Substitutions in an antibody Fv against a cubilin CUB domain

The target, a CUB domain of rat cubilin: CGGILSGTQGTFAYHSPNDTYIHNVNCFWIVRTDEEKVLHVTFTFFDLESASNCPREYLQIHDGDSSADFPLGRYCGSRPPQGIHSSANALYFHLYSEYIRSGRGFTARWEAK

The starting Fv: VH: EVTLKESGPALVKPTQTLTLTCTFSGFSLSTSGRGAGWIRQPPGKALEWLANIFWRDKKKYNPSLKNRLTISKDTSKNQVVLTMTNMDPVDTATYYCARAVQFLFDVWGQGTMVTVSS VL: DIQMTQSPSSLSASVGDRVTITCLASEDIYDNLAWYQQKPGKAPKLLIYAAWELFSGVPSRFSGSGSGTDYTLTISSLQPEDFATYYCQQYYPRSATFGGGTKVEIK

In silico complex, binder last:
Amino acid sequence: CGGILSGTQGTFAYHSPNDTYIHNVNCFWIVRTDEEKVLHVTFTFFDLESASNCPREYLQIHDGDSSADFPLGRYCGSRPPQGIHSSANALYFHLYSEYIRSGRGFTARWEAK
Amino acid sequence: EVTLKESGPALVKPTQTLTLTCTFSGFSLSTSGRGAGWIRQPPGKALEWLANIFWRDKKKYNPSLKNRLTISKDTSKNQVVLTMTNMDPVDTATYYCARAVQFLFDVWGQGTMVTVSS
Amino acid sequence: DIQMTQSPSSLSASVGDRVTITCLASEDIYDNLAWYQQKPGKAPKLLIYAAWELFSGVPSRFSGSGSGTDYTLTISSLQPEDFATYYCQQYYPRSATFGGGTKVEIK
């Protein structure tokens, strides 16, 4: 899971396998575009465990190409993250889960502007 | 450690143009993904955002003041400059510069008080 | 143009009290909300971003909550050094709008 994505547009996703639990999920995506452009991300599916402060299962998004860059937010539950965009040409995504249930995950679409 | 310092005149006459400079220390304005902004605060009143300049020189202005504001940067001097035209006594305020991540301000200067009066 | 309505405009409380400050956005800002603390004569300091994420070095007695248009800053046990004015700020989508401020006075 995870990867480095580049270009002007694309999609990436994580969907848990049917009828299984997967524990200790750590998936990382870097989305990078041309130096002069910024990235905009829309989630077409998003369903992670809903809990205050997302302690066990979350998607964390950083404004840059590493976990050392400013964290835009940590997201869980069934409400898709909204208003996700970069200040430069890269975004970093970290999916963490202690146990991810069947049918959970997300689908993200990104576009350079 | 990152610090920001505002400089400019403390007193401006009505109709004059205000020029303020923000000098960064401990941080390069050429750093990818970071920007700078200006925010003002009239005495005893709330904060009001003025303008941002981003890493690749993209600029955003408060729509109510857009026609009066120009923001620029000089990366060789590590400075950001705000120009505000046609000053009026209602523009009397403390002017802050701040480092920006998008429109979130994580490090602020000490501010500089600008009084507009005859 | 997103308007931010902050309440109350001022409050008085004792050391140890739980303090709650409310911020209403004129439209959904999708948790793109920050809280700042400003002490007299000083520049603002960032406390909370993304509605509930604690900024580095901020004491754990500060917390943020809410979603959509309704957001809250809570100080779980007010300390003498928490005397200040607090501002909320939206940063969605491509602007910054501050609330009117809440002055917290310690009795």
């Amino acid at each position: 899971c995870g990867g480095i994505l580049s270009g002007t547009q694309g999609t990436f996703a994580y969907h848990s396998p049917n009828d299984t639990y997967i524990h200790n999920v750590n998936c990382f995506w870097i989305v990078r575009t041309d130096e002069e452009k910024v990235l905009h991300v829309t989630f077409t599916f998003f369903d992670l465990e809903s809990a205050s402060n997302c302690p066990r299962e979350y998607l964390q998004i950083h404004d840059g190409d590493s976990s050392a860059d400013f964290p835009l937010g940590r997201y869980c539950g069934s409400r898709p993250p909204q208003g996700i965009h970069s200040s430069a040409n890269a975004l970093y995504f970290h999916l963490y889960s202690e146990y991810i249930r069947s049918g959970r995950g997300f689908t993200a679409r990104w576009e350079a502007k | 450690e990152v610090t920001l310092k505002e400089s400019g005149p403390a007193l401006v006459k009505p109709t004059q143009t205000l020029t303020l400079t923000c000098t960064f220390s401990g941080f390069s304005l050429s750093t990818s993904g970071r920007g700078a902004g200006w925010i003002r605060q009239p005495p005893g009143k709330a904060l009001e955002w003025l303008a941002n300049i981003f890493w690749r020189d993209k600029k955003k202005y408060n729509p109510s003041l857009k026609n009066r504001l120009t923001i620029s940067k000089d990366t060789s001097k590590n400075q950001v400059v705000l120009t505000m035209t046609n000053m009026d006594p209602v523009d009397t305020a403390t002017y802050y510069c701040a480092r920006a991540v998008q429109f979130l301000f994580d490090v602020w200067g000490q501010g500089t008080m600008v009084t507009v009066s005859s | 143009d997103i308007q931010m309505t902050q309440s109350p405009s001022s409050l008085s409380a004792s050391v140890g009290d739980r303090v709650t400050i409310t911020c209403l956005a004129s439209e959904d800002i999708y948790d793109n909300l920050a809280w700042y603390q400003q002490k007299p004569g000083k520049a603002p300091k960032l406390l909370i971003y993304a509605a509930w994420e604690l900024f580095s070095g901020v004491p754990s007695r500060f917390s943020g909550s809410g979603s959509g248009t309704d957001y809250t800053l809570t100080i779980s046990s007010l300390q003498p050094e928490d005397f200040a004015t607090y501002y909320c700020q939206q940063y969605y989508p491509r602007s910054a709008t501050f609330g009117g401020g809440t002055k917290v006075e310690i009795k």

Binder residues are marked HC (heavy chain) or LC (light chain) and numbered sequentially along each chain; unmarked residues are cubilin's. All structures and outcomes came from prediction, and binding was never measured.

In the starting model, cubilin's Phe70 lay against HC Val101, HC Leu104 and LC Tyr49. Along the loop from Gln82 to Ala88, HC Gln102 hydrogen-bonded to His85, with LC Tyr30, LC Tyr92 and HC Trp55 packed alongside. Elsewhere, HC Arg56 met Glu35, LC Trp52 met Asn53, and LC Asp28 and LC Asp31 formed salt bridges with Arg79. Each variant was built on, and compared with, the best design so far, called the reference.

1. Introducing LC p.Asn32Leu decreased predicted affinity. The CDR-L1 asparagine had only grazed Gln82, and the variant could not be placed reliably on cubilin, so the contacts left the loss unexplained.

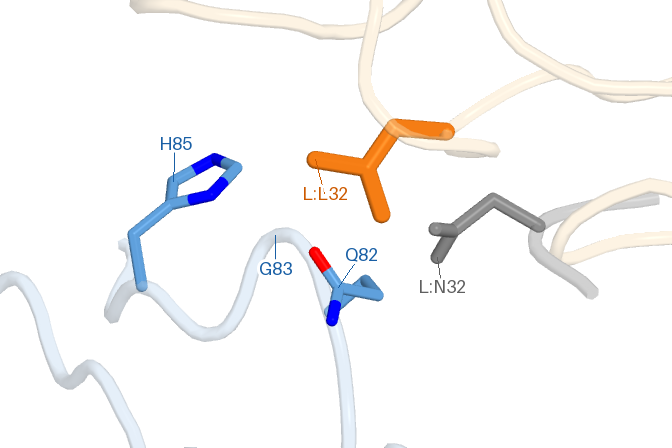
LC p.Asn32Leu with Gln82, Gly83 and His85, showing the old side chain in gray, the new in orange and target residues in blue. The close-ups each come from a single predicted structure, whose polar contacts are dashed; the text follows the consensus of the predictions, so the two can differ.

2. Scoring of HC p.Arg56Tyr placed its model below the reference. The CDR-H2 arginine had rested against Glu35, whereas tyrosine gave no dependable pose. Removing a positive charge beside an acidic loop may have been the cost.

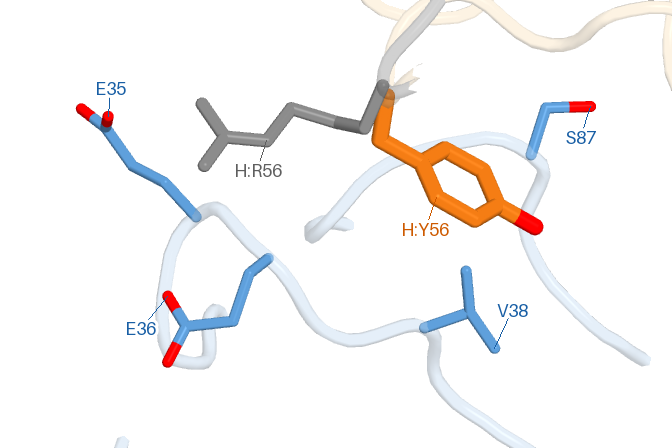
HC p.Arg56Tyr with Glu35, Glu36, Val38 and Ser87.

3. With HC p.Arg56His, the binder was predicted to underperform the reference. Its placement was also uncertain. Histidine, shorter and mostly neutral, was probably a poor stand-in for arginine beside Glu35.

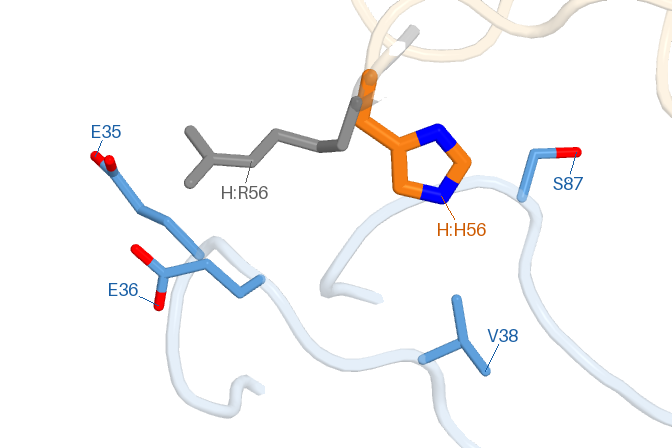
HC p.Arg56His with Glu35, Glu36, Val38 and Ser87.

4. Introducing LC p.Glu53Met greatly increased predicted affinity. The CDR-L2 glutamate had only brushed Gly73 and Arg74, while methionine packed against Pro71. A flexible, nonpolar side chain plausibly settled here without the cost of stripping water from a carboxylate. Meanwhile, HC Trp55 gained a hydrogen bond to the Ser87 backbone, and HC Arg56 lost its packing on Glu35. This variant became the reference.

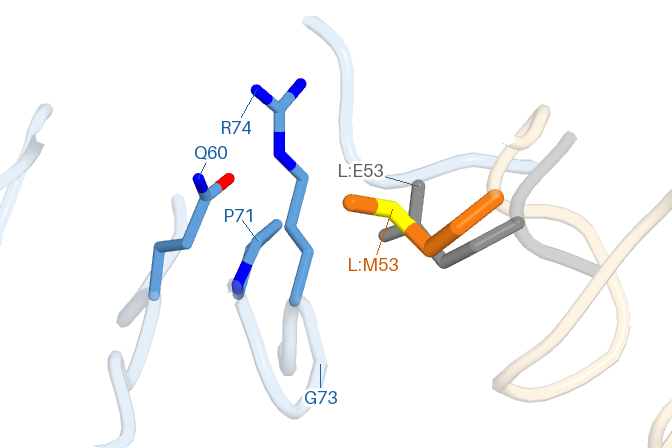
LC p.Glu53Met with Gln60, Pro71, Gly73 and Arg74.

5. The prediction put HC p.Gln102Arg + LC p.Trp52Ser far below the reference. The CDR-H3 glutamine had hydrogen-bonded to both backbone and side chain of His85, and the CDR-L2 tryptophan had covered Asn53 and Arg74. No trustworthy pose emerged. Arginine lacks glutamine's side-chain acceptor and serine offers little packing surface, so either could have been responsible.

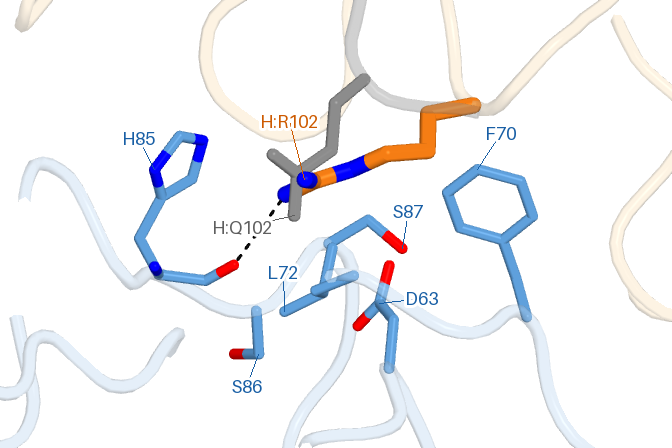
HC p.Gln102Arg with Asp63, Phe70, Leu72 and His85 to Ser87.

6. With LC p.Arg94Tyr, the modelled binder outperformed the reference. The CDR-L3 arginine had found no stable partner; tyrosine hydrogen-bonded to His40 and lay against His85. A ring tipped with a hydroxyl apparently suited this pair of histidines, and the substitution was carried forward.

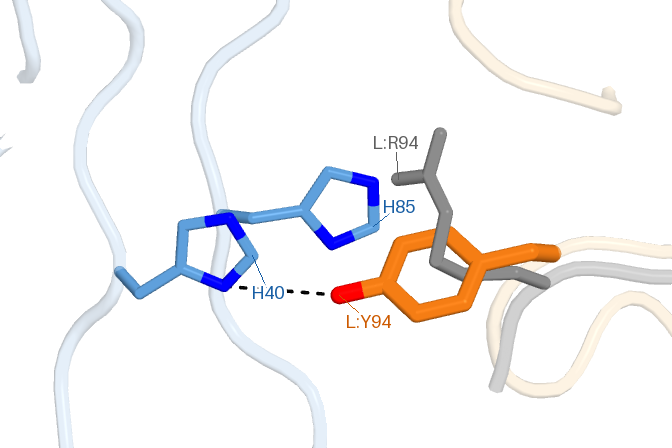
LC p.Arg94Tyr with His40 and His85.

7. Introducing HC p.Leu104Asp + LC p.Tyr49Trp sharply decreased predicted affinity. Both original residues had packed against Phe70, and the framework tyrosine had also touched Pro71 and hydrogen-bonded to its backbone. The new complex could not be modelled with confidence. A charge beside a phenyl ring and a bulkier residue lacking the hydroxyl were both plausible liabilities, but their effects were not separated.

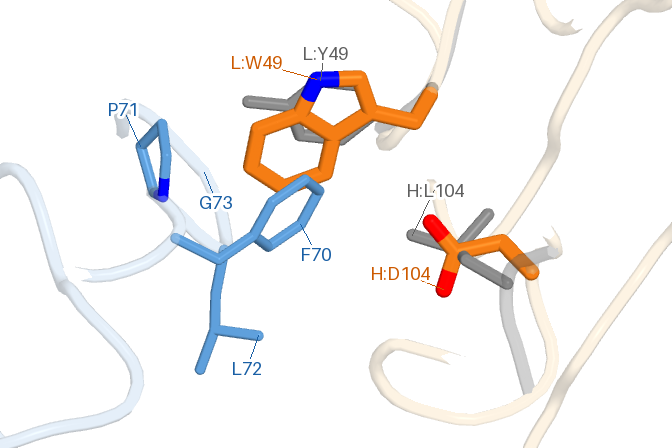
HC p.Leu104Asp + LC p.Tyr49Trp laid onto the earlier design's pose, with Phe70 to Gly73.

8. Scoring of LC p.Phe55Leu placed its model about level with the reference. The CDR-L2 phenylalanine had only skimmed Phe70, and leucine made no lasting contact, suggesting that the ring contributed little. Phenylalanine was retained.

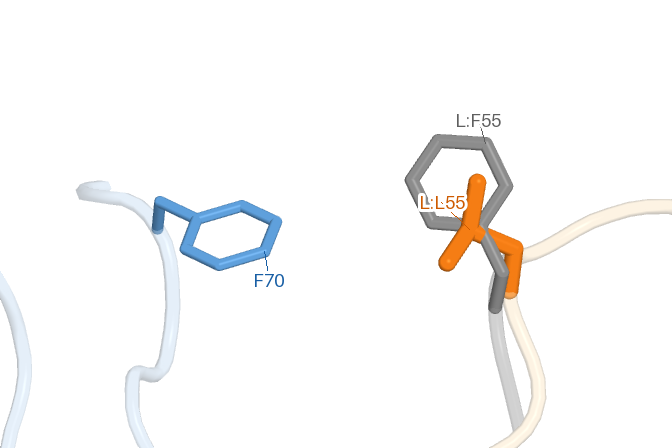
LC p.Phe55Leu with Phe70.

9. With HC p.Arg56Asn, the binder was predicted to fall short of the reference. Arginine by now lay along Glu35 and Glu36 and hydrogen-bonded to the Glu35 backbone. Asparagine held none of these contacts, presumably for want of reach and charge.

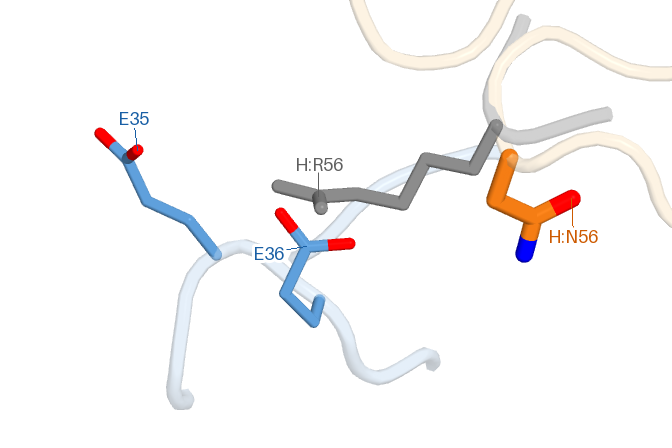
HC p.Arg56Asn with Glu35 and Glu36.

10. Introducing HC p.Arg56Asn + LC p.Trp52Phe left predicted affinity essentially unchanged. Asparagine again lost the acidic loop, phenylalanine kept tryptophan's contacts with Asn53 and Arg74, and LC Tyr49 lost its hydrogen bond to Pro71. Since the asparagine alone had been unfavorable, phenylalanine seemed to compensate, though the contacts did not show how. Neither substitution was kept.

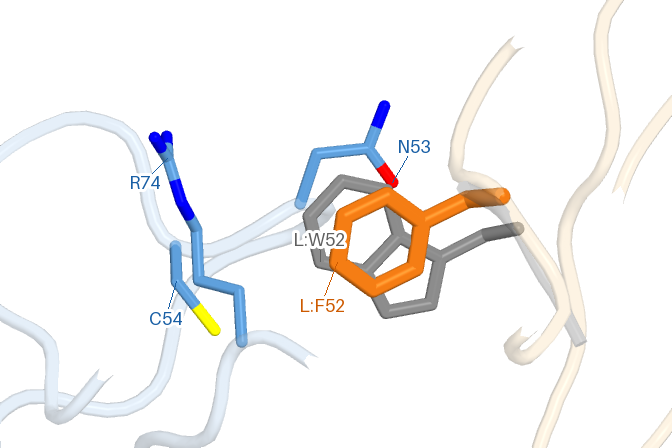
LC p.Trp52Phe with Asn53, Cys54 and Arg74.

11. The prediction placed HC p.Gly33Pro + HC p.Lys58Arg above the reference. In CDR-H1, glycine had lightly touched Asp63, Ser87 and Ala88, and proline just reached the latter two. In CDR-H2, arginine packed against Val38, where lysine had made no consistent contact. LC Tyr94 also gained packing on His40. Loop stiffening by proline, the added packing, or both could have helped; the pair was carried forward together.

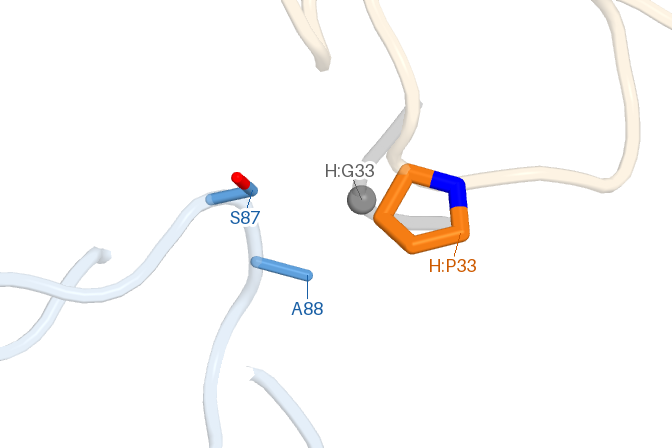
HC p.Gly33Pro with Ser87 and Ala88.

12. With LC p.Tyr49Met + LC p.Met53Phe, the modelled binder fell far behind the reference. LC Met49 lay against Phe70 and Pro71 but lacked tyrosine's hydrogen bond to the backbone. LC Phe53 contacted Gln60, Pro71 and Arg74, where methionine had covered Gly73 and Arg74. LC Trp52 picked up Cys54 and LC Phe55 picked up Phe70, while LC Tyr92 lost Gly83. The new packing apparently did not make up for what was lost, although neither substitution could be singled out.

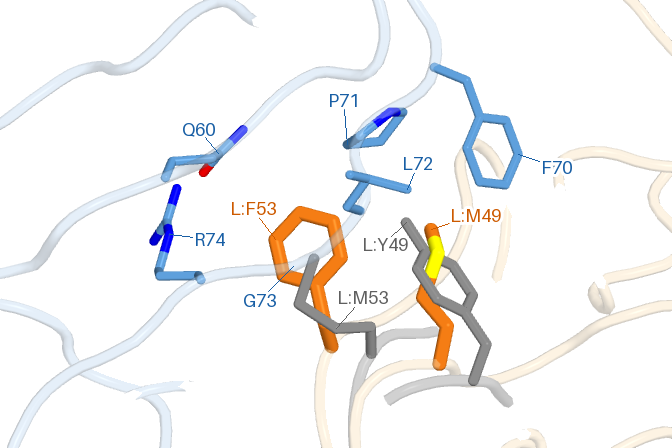
LC p.Tyr49Met + LC p.Met53Phe with Gln60 and Phe70 to Arg74.

13. Introducing LC p.Trp52Pro decreased predicted affinity. Tryptophan had spanned Asn53 and Arg74, whereas proline scarcely reached Asn53. LC Met53 gained Pro71 and LC Phe55 gained Phe70, but LC Tyr92 lost Gly83. Given the tolerance of phenylalanine, the missing aromatic face was a likely cause, perhaps alongside backbone strain.

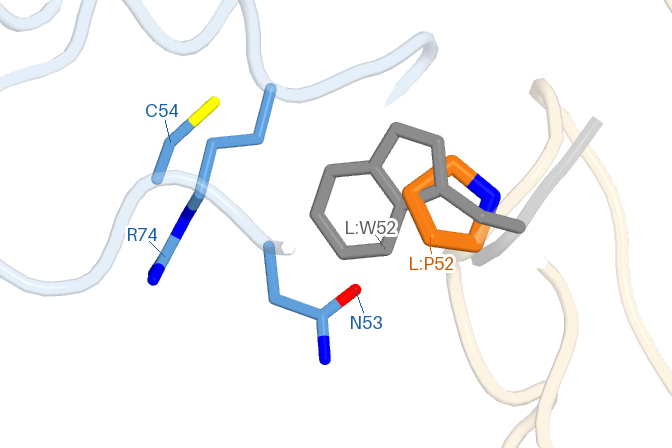
LC p.Trp52Pro with Asn53, Cys54 and Arg74.

14. Scoring of LC p.Met53Tyr placed its model below the reference. Tyrosine kept the contact with Arg74 but exchanged Gly73 for Pro71. A rigid ring may have followed this strand less closely than flexible methionine did.

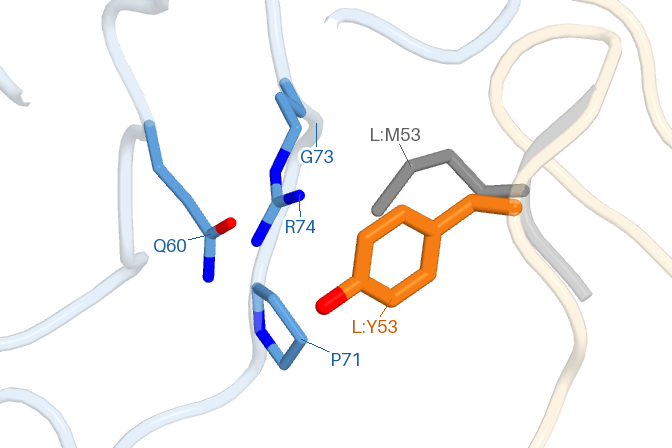
LC p.Met53Tyr with Gln60, Pro71, Gly73 and Arg74.

15. With LC p.Tyr49Leu, the binder was predicted to underperform the reference. Leucine still packed against Phe70, and LC Met53 gained Pro71, but the hydrogen bond to the Pro71 backbone was gone. Aliphatic packing seemed unable to replace tyrosine's ring and hydroxyl.

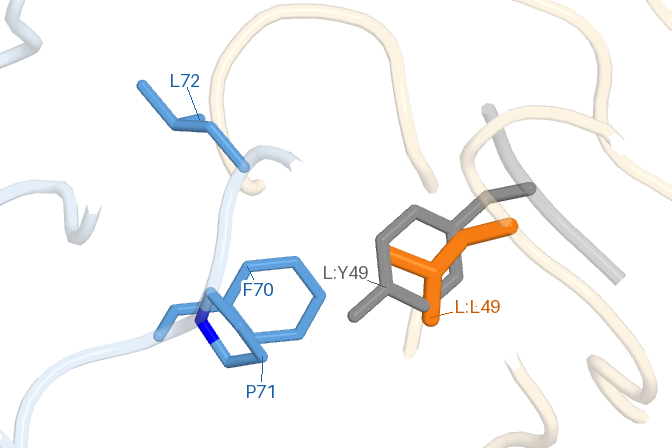
LC p.Tyr49Leu with Phe70, Pro71 and Leu72.

16. Introducing HC p.Arg56Lys left predicted affinity about the same. Lysine lay against Glu36 just as arginine had, consistent with either long, positively charged side chain serving here. Arginine stayed.

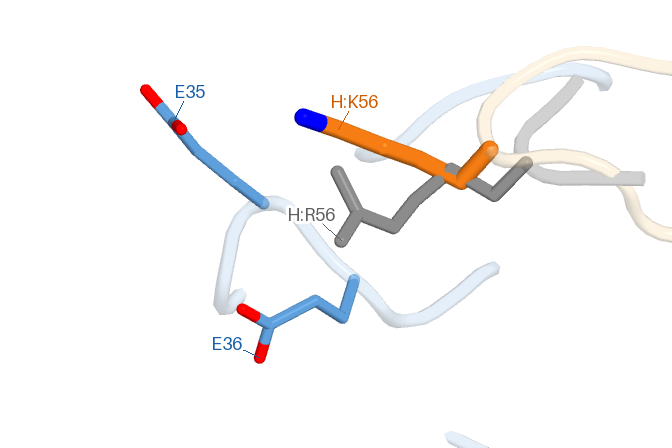
HC p.Arg56Lys with Glu35 and Glu36.

The best design overall was variant 11: VH: EVTLKESGPALVKPTQTLTLTCTFSGFSLSTSPRGAGWIRQPPGKALEWLANIFWRDRKKYNPSLKNRLTISKDTSKNQVVLTMTNMDPVDTATYYCARAVQFLFDVWGQGTMVTVSS VL: DIQMTQSPSSLSASVGDRVTITCLASEDIYDNLAWYQQKPGKAPKLLIYAAWMLFSGVPSRFSGSGSGTDYTLTISSLQPEDFATYYCQQYYPYSATFGGGTKVEIK

It carried HC p.Gly33Pro + HC p.Lys58Arg + LC p.Glu53Met + LC p.Arg94Tyr and ranked far above the start, with a confidently predicted interface.

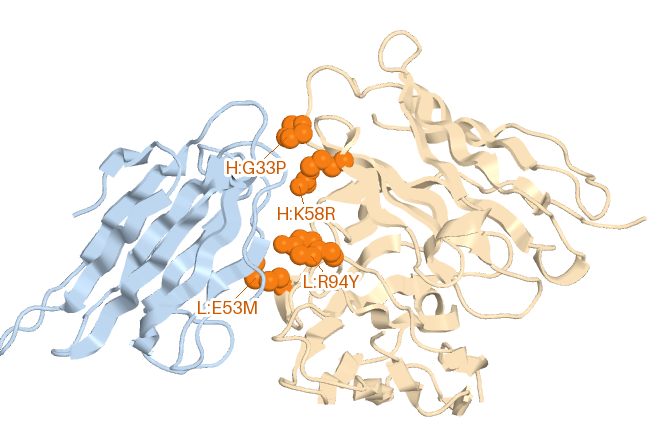
The final complex, with cubilin in pale blue, the Fv in pale orange and side chains that differ from the start as orange spheres.

The predictions favored a binder that combined nonpolar packing with a few well-placed hydrogen bonds. Around Phe70, that meant HC Val101, HC Leu104 and LC Tyr49, the last also bonding to the Pro71 backbone. Beside Arg74, they favored an aromatic ring at LC 52 and methionine at LC 53. At the histidines, HC Gln102 bonded to His85, while LC Tyr94 bridged His85 and His40. The acidic loop was best served by arginine or lysine at HC 56, and HC Pro33 and HC Arg58 were supported only as a pair. HC Trp55, LC Tyr30 and LC Tyr92 completed the interface but were never varied, and the initial salt bridges to Arg79 did not persist.

The models argued against neutral residues at HC 56, leucine at LC 32 or LC 49, proline at LC 52, and glutamate or tyrosine at LC 53. Charges at HC 102 and HC 104 also looked best avoided, although that evidence came only from paired substitutions.